Designing a minibinder against a Campylobacter RICIN domain-containing protein

A proline in a loop near the N terminus was the landmark of this site on a Campylobacter RICIN domain-containing protein, touched by side chains from neighbouring strands of a 92-residue minibinder. The binder also paired a strand with the target's C-terminal stretch and laid helices against its surface. All structures and binding effects here were computed, and none was measured.

Target sequence: MPLAIINPRGSSLTVWALAEGNWVWGYTLDRSIDFGGARLWQVINLGGDIALIKNVRTGNCLHDEGRGVTHRTCNKNSKNQQWELFAMDNGAVMIRSTASNNCLRTEYGDIVQIDSVFSITMEQCTLEPNLDQQWIFIPAPIEASPLLGDK

Starting binder: MVKISEYLEENPNLVLVGEFTVEGPDGDLTIYLFEDEDDPDVIRKIITDEDGNILIKLSFPAAPLEEALDNIDFPAIARALRRQVPRRYRRR

Here is the predicted structure of the unmutated complex.
């Protein structure tokens, strides 16, 4: 089942550069729609709340590089591609690497939006506040607004 | 800036079916889920800040959501989806 993986601040996990080993980015929801399957992921159950997270467009799996995440040829035996998923009480999910024990995190805060792109990093898992580490799994969006609102 | 309350007054076709919050360092975000009586094959999602200012609007097809709720083979995702999408309440 293809799913978009989005953060409530409007970052959608997306492959821009299709060649293996390139970084995975967060795109704003409206911009991510143009990427088709590159913004969509299949969650493959490995047991024990552990998953591979496979890109629909490239067929590569989300891979923990320490500084960030790439998409690489799937290897279910690589801890860098084994992701623990933790459902939060509110309906969001935290995504933790078994290799590093760090959590998938999107850049947040004041954003100078030149290309509507957020860096995706691996950071120490936090309990509160942790908005930048909370992910929502949804079917593929067919429409989305630009990021609206301001403080 | 558009408030969610004003938007709903202008769009009476939207029927609220789910709502949850995510805590952030600068305040909570609220995530609303709507059915659209004018387009029942589509689900609408709106995200607001604590003051009700709309930050994001998005839409996705209803049938894939129903399929995911019934068939997703991953317990954490299944639990998360059920929290986001409470069962509909039928009135008679």

Each design added substitutions to the best design so far, initially the starting binder. Residues belong to the binder unless marked as the target's.

1. The I47V, I72Y variant was predicted to be a much weaker binder. I47 had touched that proline, target P8, and I72 had rested against target M1. Valine shortens the reach and tyrosine adds bulk, so either may have spoiled the fit, but the variant could not be placed reliably.

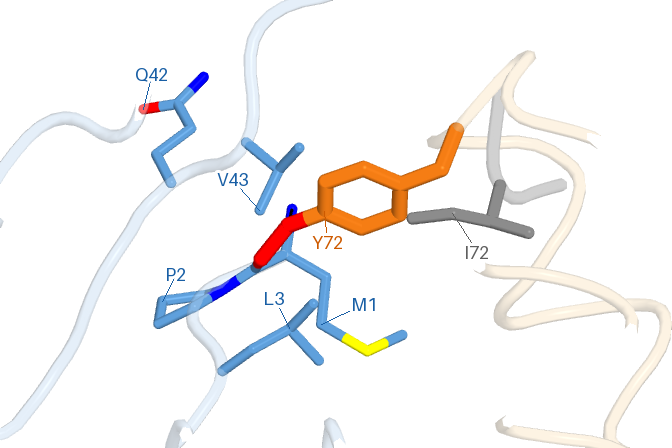
I72Y near target M1, L3 and V43, with the old side chain gray, the new one orange and target residues blue. Here and below, any dashes link polar atoms that lie close in one sampled model; the discussion ignores those that don't recur across predictions.

2. Grafting V17I and A68G onto the starting binder greatly loosened its modelled grip. V17 had no lasting contact, whereas A68, in helix 2, met target M1. Glycine removes a methyl group and tends to destabilize helices, a plausible cause, though no dependable complex emerged.

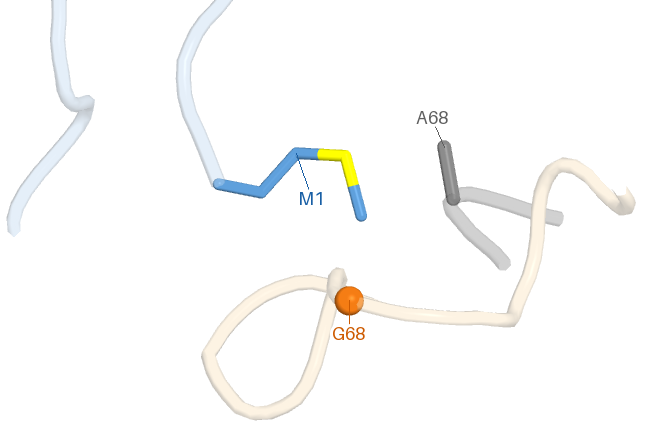
A68G beside target M1, overlaid on the earlier design's pose.

3. With F20A, T21V, F60V and A76D, predicted binding went down. A20 lost the ring's contact with target I136 and only grazed target N90, while V21 kept the backbone hydrogen bond to that asparagine. Position 60 exchanged target I138 and P139 for P141. D76 replaced a contact with target L85 with a negative charge near target D49. Lost hydrophobic cover and repulsion probably outweighed the contacts gained elsewhere.

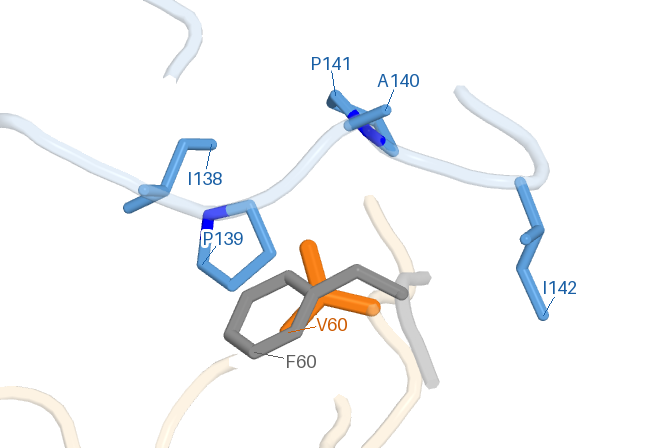
F60V with target I138, P139 and P141.

4. The V22H, L55Y, F60L, R83Q variant came out a far weaker binder in the prediction, with its position uncertain. V22 had nestled among target P8, L131 and Q134, where histidine may be too large. The other substitutions altered L55's side chain on the pairing strand, removed the F60 ring and shortened R83, which had hydrogen-bonded to target D89's backbone.

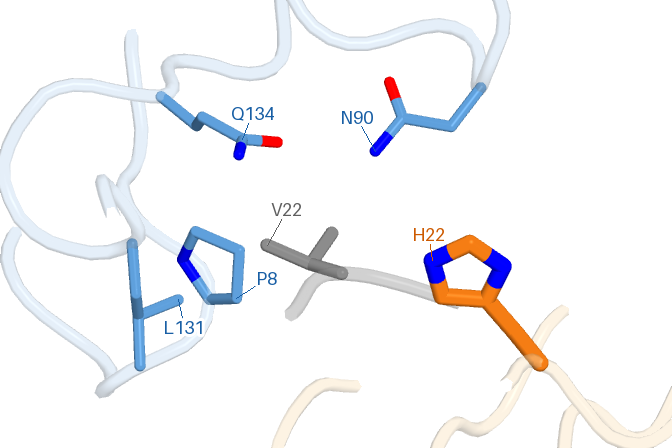
V22H among target P8, L131 and Q134, overlaid on the earlier design's pose.

5. Adding E23R and K57D sharply loosened the computed grip. E23 had sat near target E128, so arginine would seem to relieve a repulsion. However, K57 had hydrogen-bonded through its backbone to target S145, and aspartate is a poor strand former. No trustworthy model was available to test that explanation.

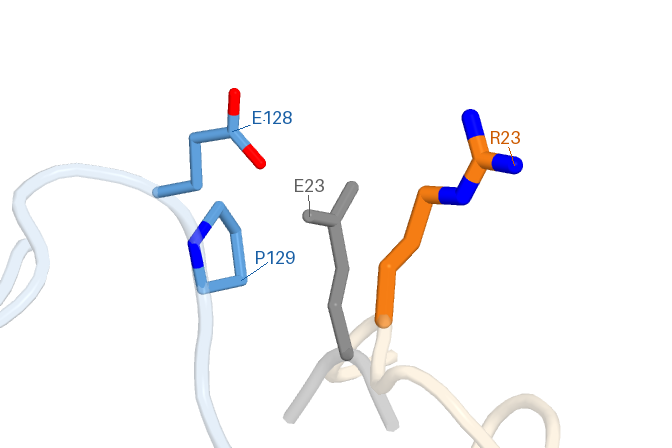
E23R near target E128 and P129.

6. With M1N, V22N, L65E and Q84L, expected binding fell steeply and no placement was convincing. Nonpolar side chains turned polar at M1 (by target G149 and D150), V22 (by target P8) and L65 (against target P139), which could make burial costly. Q84L also removed the amide at a position that had hydrogen-bonded to target G91's backbone.

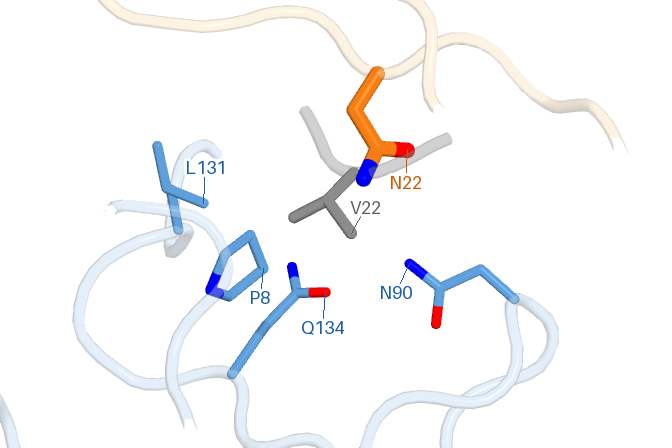
V22N near target P8 and L131, overlaid on the earlier design's pose.

7. The K45E, S59T, L65S, R83E variant was a much weaker predicted binder, without a reliable complex. K45 had only brushed target I138, and S59 had paired with target I142 and E143 through its backbone. Serine at 65 may have left target P139 poorly covered, and glutamate at 83 could repel target D89.

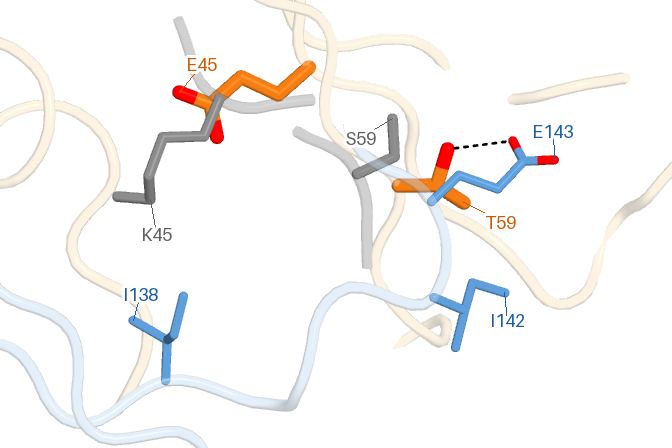
S59T and K45E with target I138, I142 and E143.

8. Grafting on G24S, L58M, A76E and A80P weakened the modelled grip drastically, leaving the binder's position unresolved. G24 had skimmed target P129 and L131, L58 had touched target A144, and A76 and A80 had held helix 3 against target L85 and G91. A proline within that helix was an obvious suspect, as was another acid at 76.

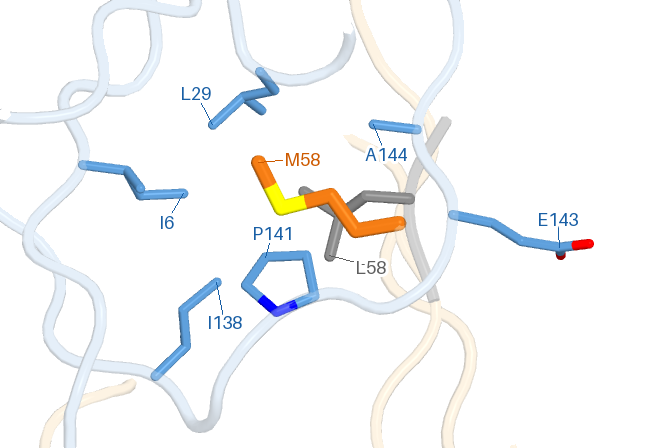
L58M near target I138 and A144, overlaid on the earlier design's pose.

9. With F20L and R83N, computed binding dropped a long way. Both original residues had flanked the target's D89–G91 loop, with F20 also covering target I136. The smaller replacements may have fallen short, though the model was too uncertain to tell.

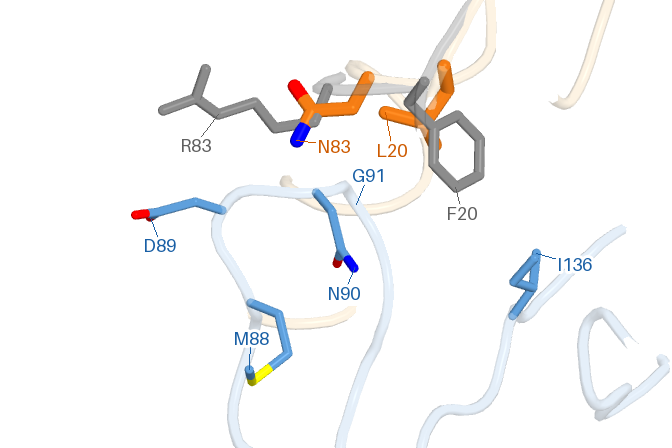
R83N and F20L around target D89, N90, G91 and I136.

10. The S59K, R83H variant was predicted to bind far more weakly. K59 kept the strand pairing and formed a salt bridge with target E143, but R44 lost its own bridge to that glutamate. H83 touched target N90 and G91 without arginine's hydrogen bond to target D89's backbone. The new salt bridge thus seemed merely a swap, leaving the other loss unpaid.

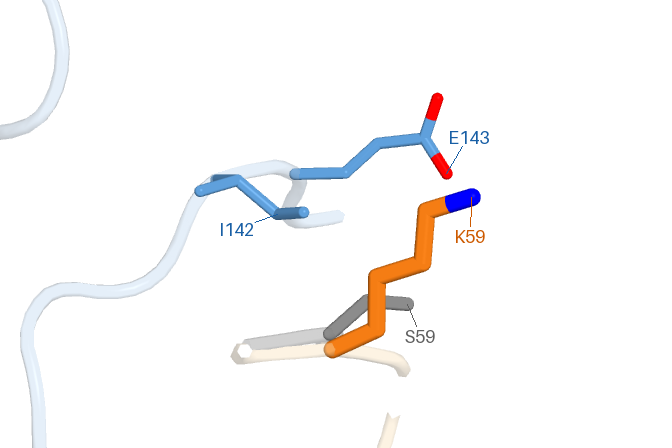
S59K beside target I142 and E143.

11. Adding D26S, F60M, F74G and R83Y greatly loosened the predicted grip and gave no credible complex. D26 had made no regular contact, but F74 had spread across target V43, N45, A51 and L85, where glycine offers no side chain. Positions 60 and 83 again lost their ring and charge, so blame could not be assigned.

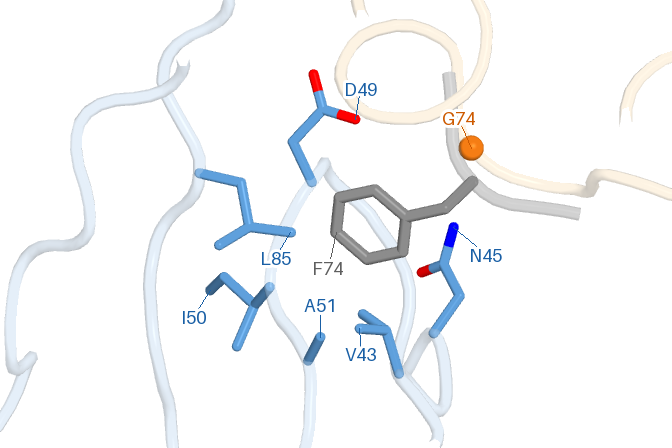
F74G near target V43, N45, A51 and L85.

12. With L65M and A80P, modelled binding went far down. Methionine kept a hydrophobic side chain at the position facing target P139. Proline, which lacks the backbone NH a helix needs, seemed likelier to be the problem, at the point where A80 had met target G91. The variant's placement was too doubtful to confirm this.

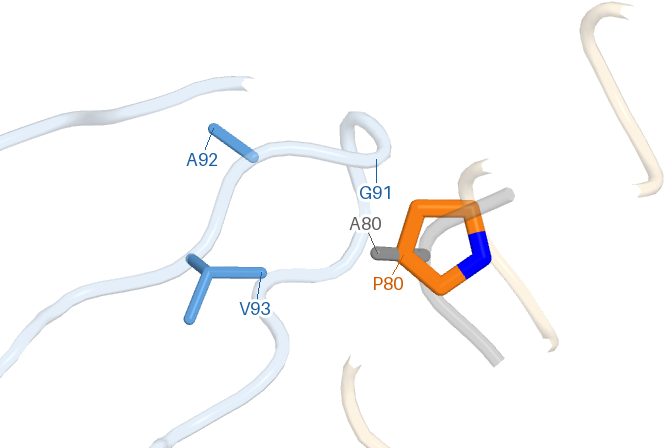
A80P near target G91, A92 and V93.

13. The E23N, L29M, S59M, L65M variant was a much weaker binder by prediction, with no settled position. N23 removed the charge near target E128, and M59 enlarged a strand-pairing residue. Flexible methionines may have fitted less snugly than L29 against target P8, R9 and L131, or L65 against target P139.

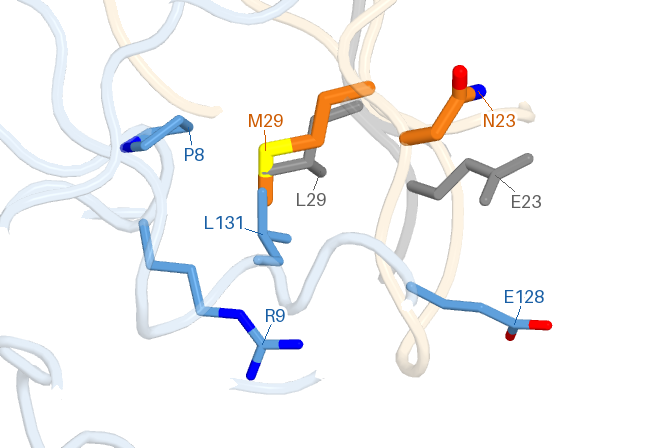
E23N and L29M with target P8, R9, E128 and L131.

14. Grafting on L55T and I72W markedly loosened the computed grip. W72 reached target L3 as well as M1, but T55 lost the backbone pairing with target L148. Farther away, F20 left target I136, V22 left target P8, and T21 lost its hydrogen bond to target N90. The extra aromatic contact apparently could not offset these losses. The starting binder remained the best design so far.

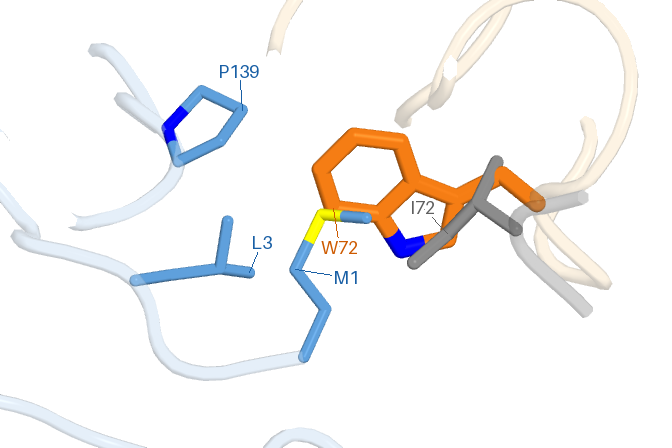
I72W with target M1, L3 and P139.

15. With V22A, L65F, I77V and P86S, predicted binding went up. A22 retained only target P8, V77 retained only target F137, and S86, like the proline, made no lasting contact. F65 stayed against target P139, and aromatic rings often stack well on proline. E23 gained a backbone hydrogen bond with target L131, and Q84 switched its hydrogen bond from target G91 to F137's backbone. The smaller side chains may have let the binder reseat, but no substitution was isolated. All four were carried forward.

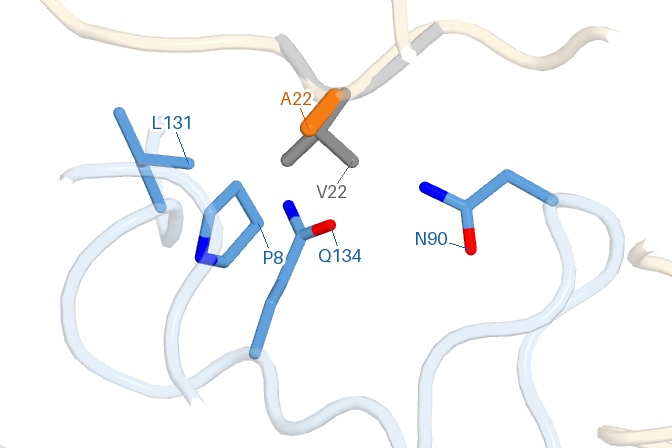
V22A among target P8, N90, L131 and Q134.

16. The P25K, F74N variant was a stronger predicted binder than design 15. K25 only grazed target P129, which the proline had rested against. N74 gave up most of the ring's contacts but kept target V43 and hydrogen-bonded to target N45, as did D73 through a new bond. This partly polar patch may suit an amide, which offers bonding that neither phenylalanine nor glycine side chains can. Both substitutions entered the best design so far, their shares unknown.

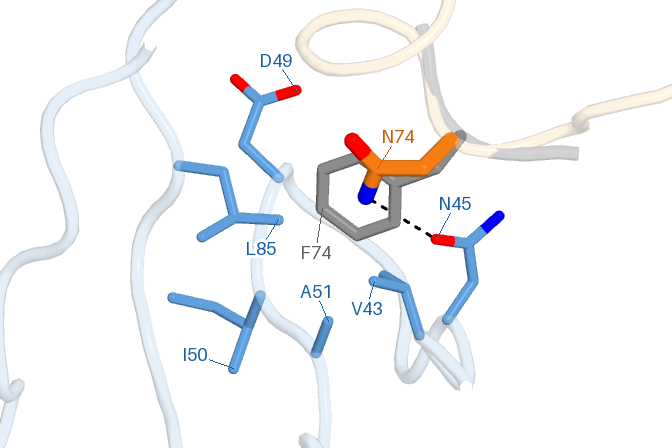
F74N near target V43, N45 and L85.

17. Grafting G24D, L29Q, I54T and K57N onto design 16 left its modelled grip essentially unchanged. D24 gained a salt bridge with target R9 and a hydrogen bond to target L131's backbone, but Q29 lost target P8 and R9, and A22 also left that proline. T54 lost only glancing contacts, while N57 preserved the backbone bonds to target S145. Gains and losses perhaps cancelled, and these substitutions were not kept.

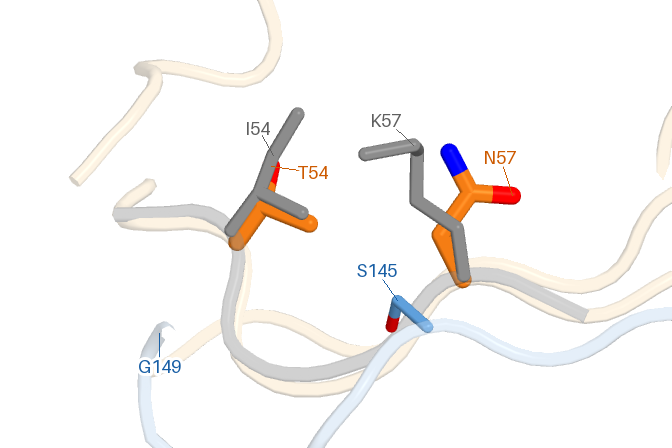
K57N and I54T with target S145 and G149.

Design 16 was the best overall, with a confidently modelled interface and far stronger predicted binding than the start. It carried V22A, P25K, L65F, F74N, I77V and P86S.

Final binder: MVKISEYLEENPNLVLVGEFTAEGKDGDLTIYLFEDEDDPDVIRKIITDEDGNILIKLSFPAAPFEEALDNIDNPAVARALRRQVSRRYRRR

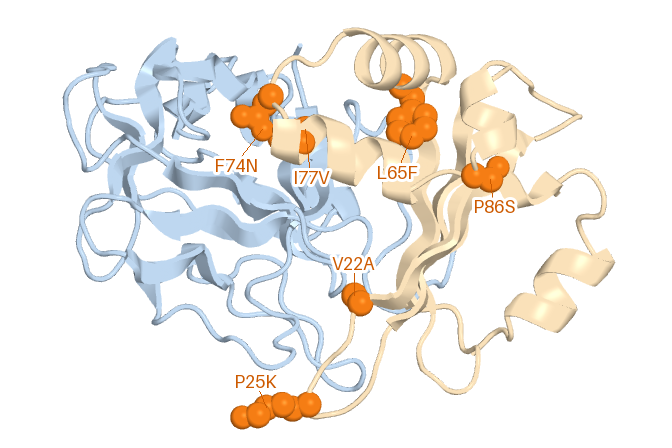
The final complex, with the target pale blue, the binder pale orange and side chains that differ from the start as orange spheres.

The predictions favored a binder whose residues 55–59 paired with the target's I142–G149 stretch, with R44 bridging to target E143. They favored aromatic rings at 60 and 65 against target I138 and P139, and at 20 against target N90 and I136. Around target P8, the preferred set was a small A22 with hydrophobic L29 and I47. Target N45 suited polar partners at 73 and 74, while helix 3 worked with compact A76 and V77 and a long R83 reaching the target's M88–N90 loop.

The predictions disfavored designs with proline at 80, glycine at 68 or 74, acids at 57 or 76, polar residues at 22 or 65, large aromatics at 72, or a replacement for R83. Every substitution came with others, so these preferences remain inferences about individual positions.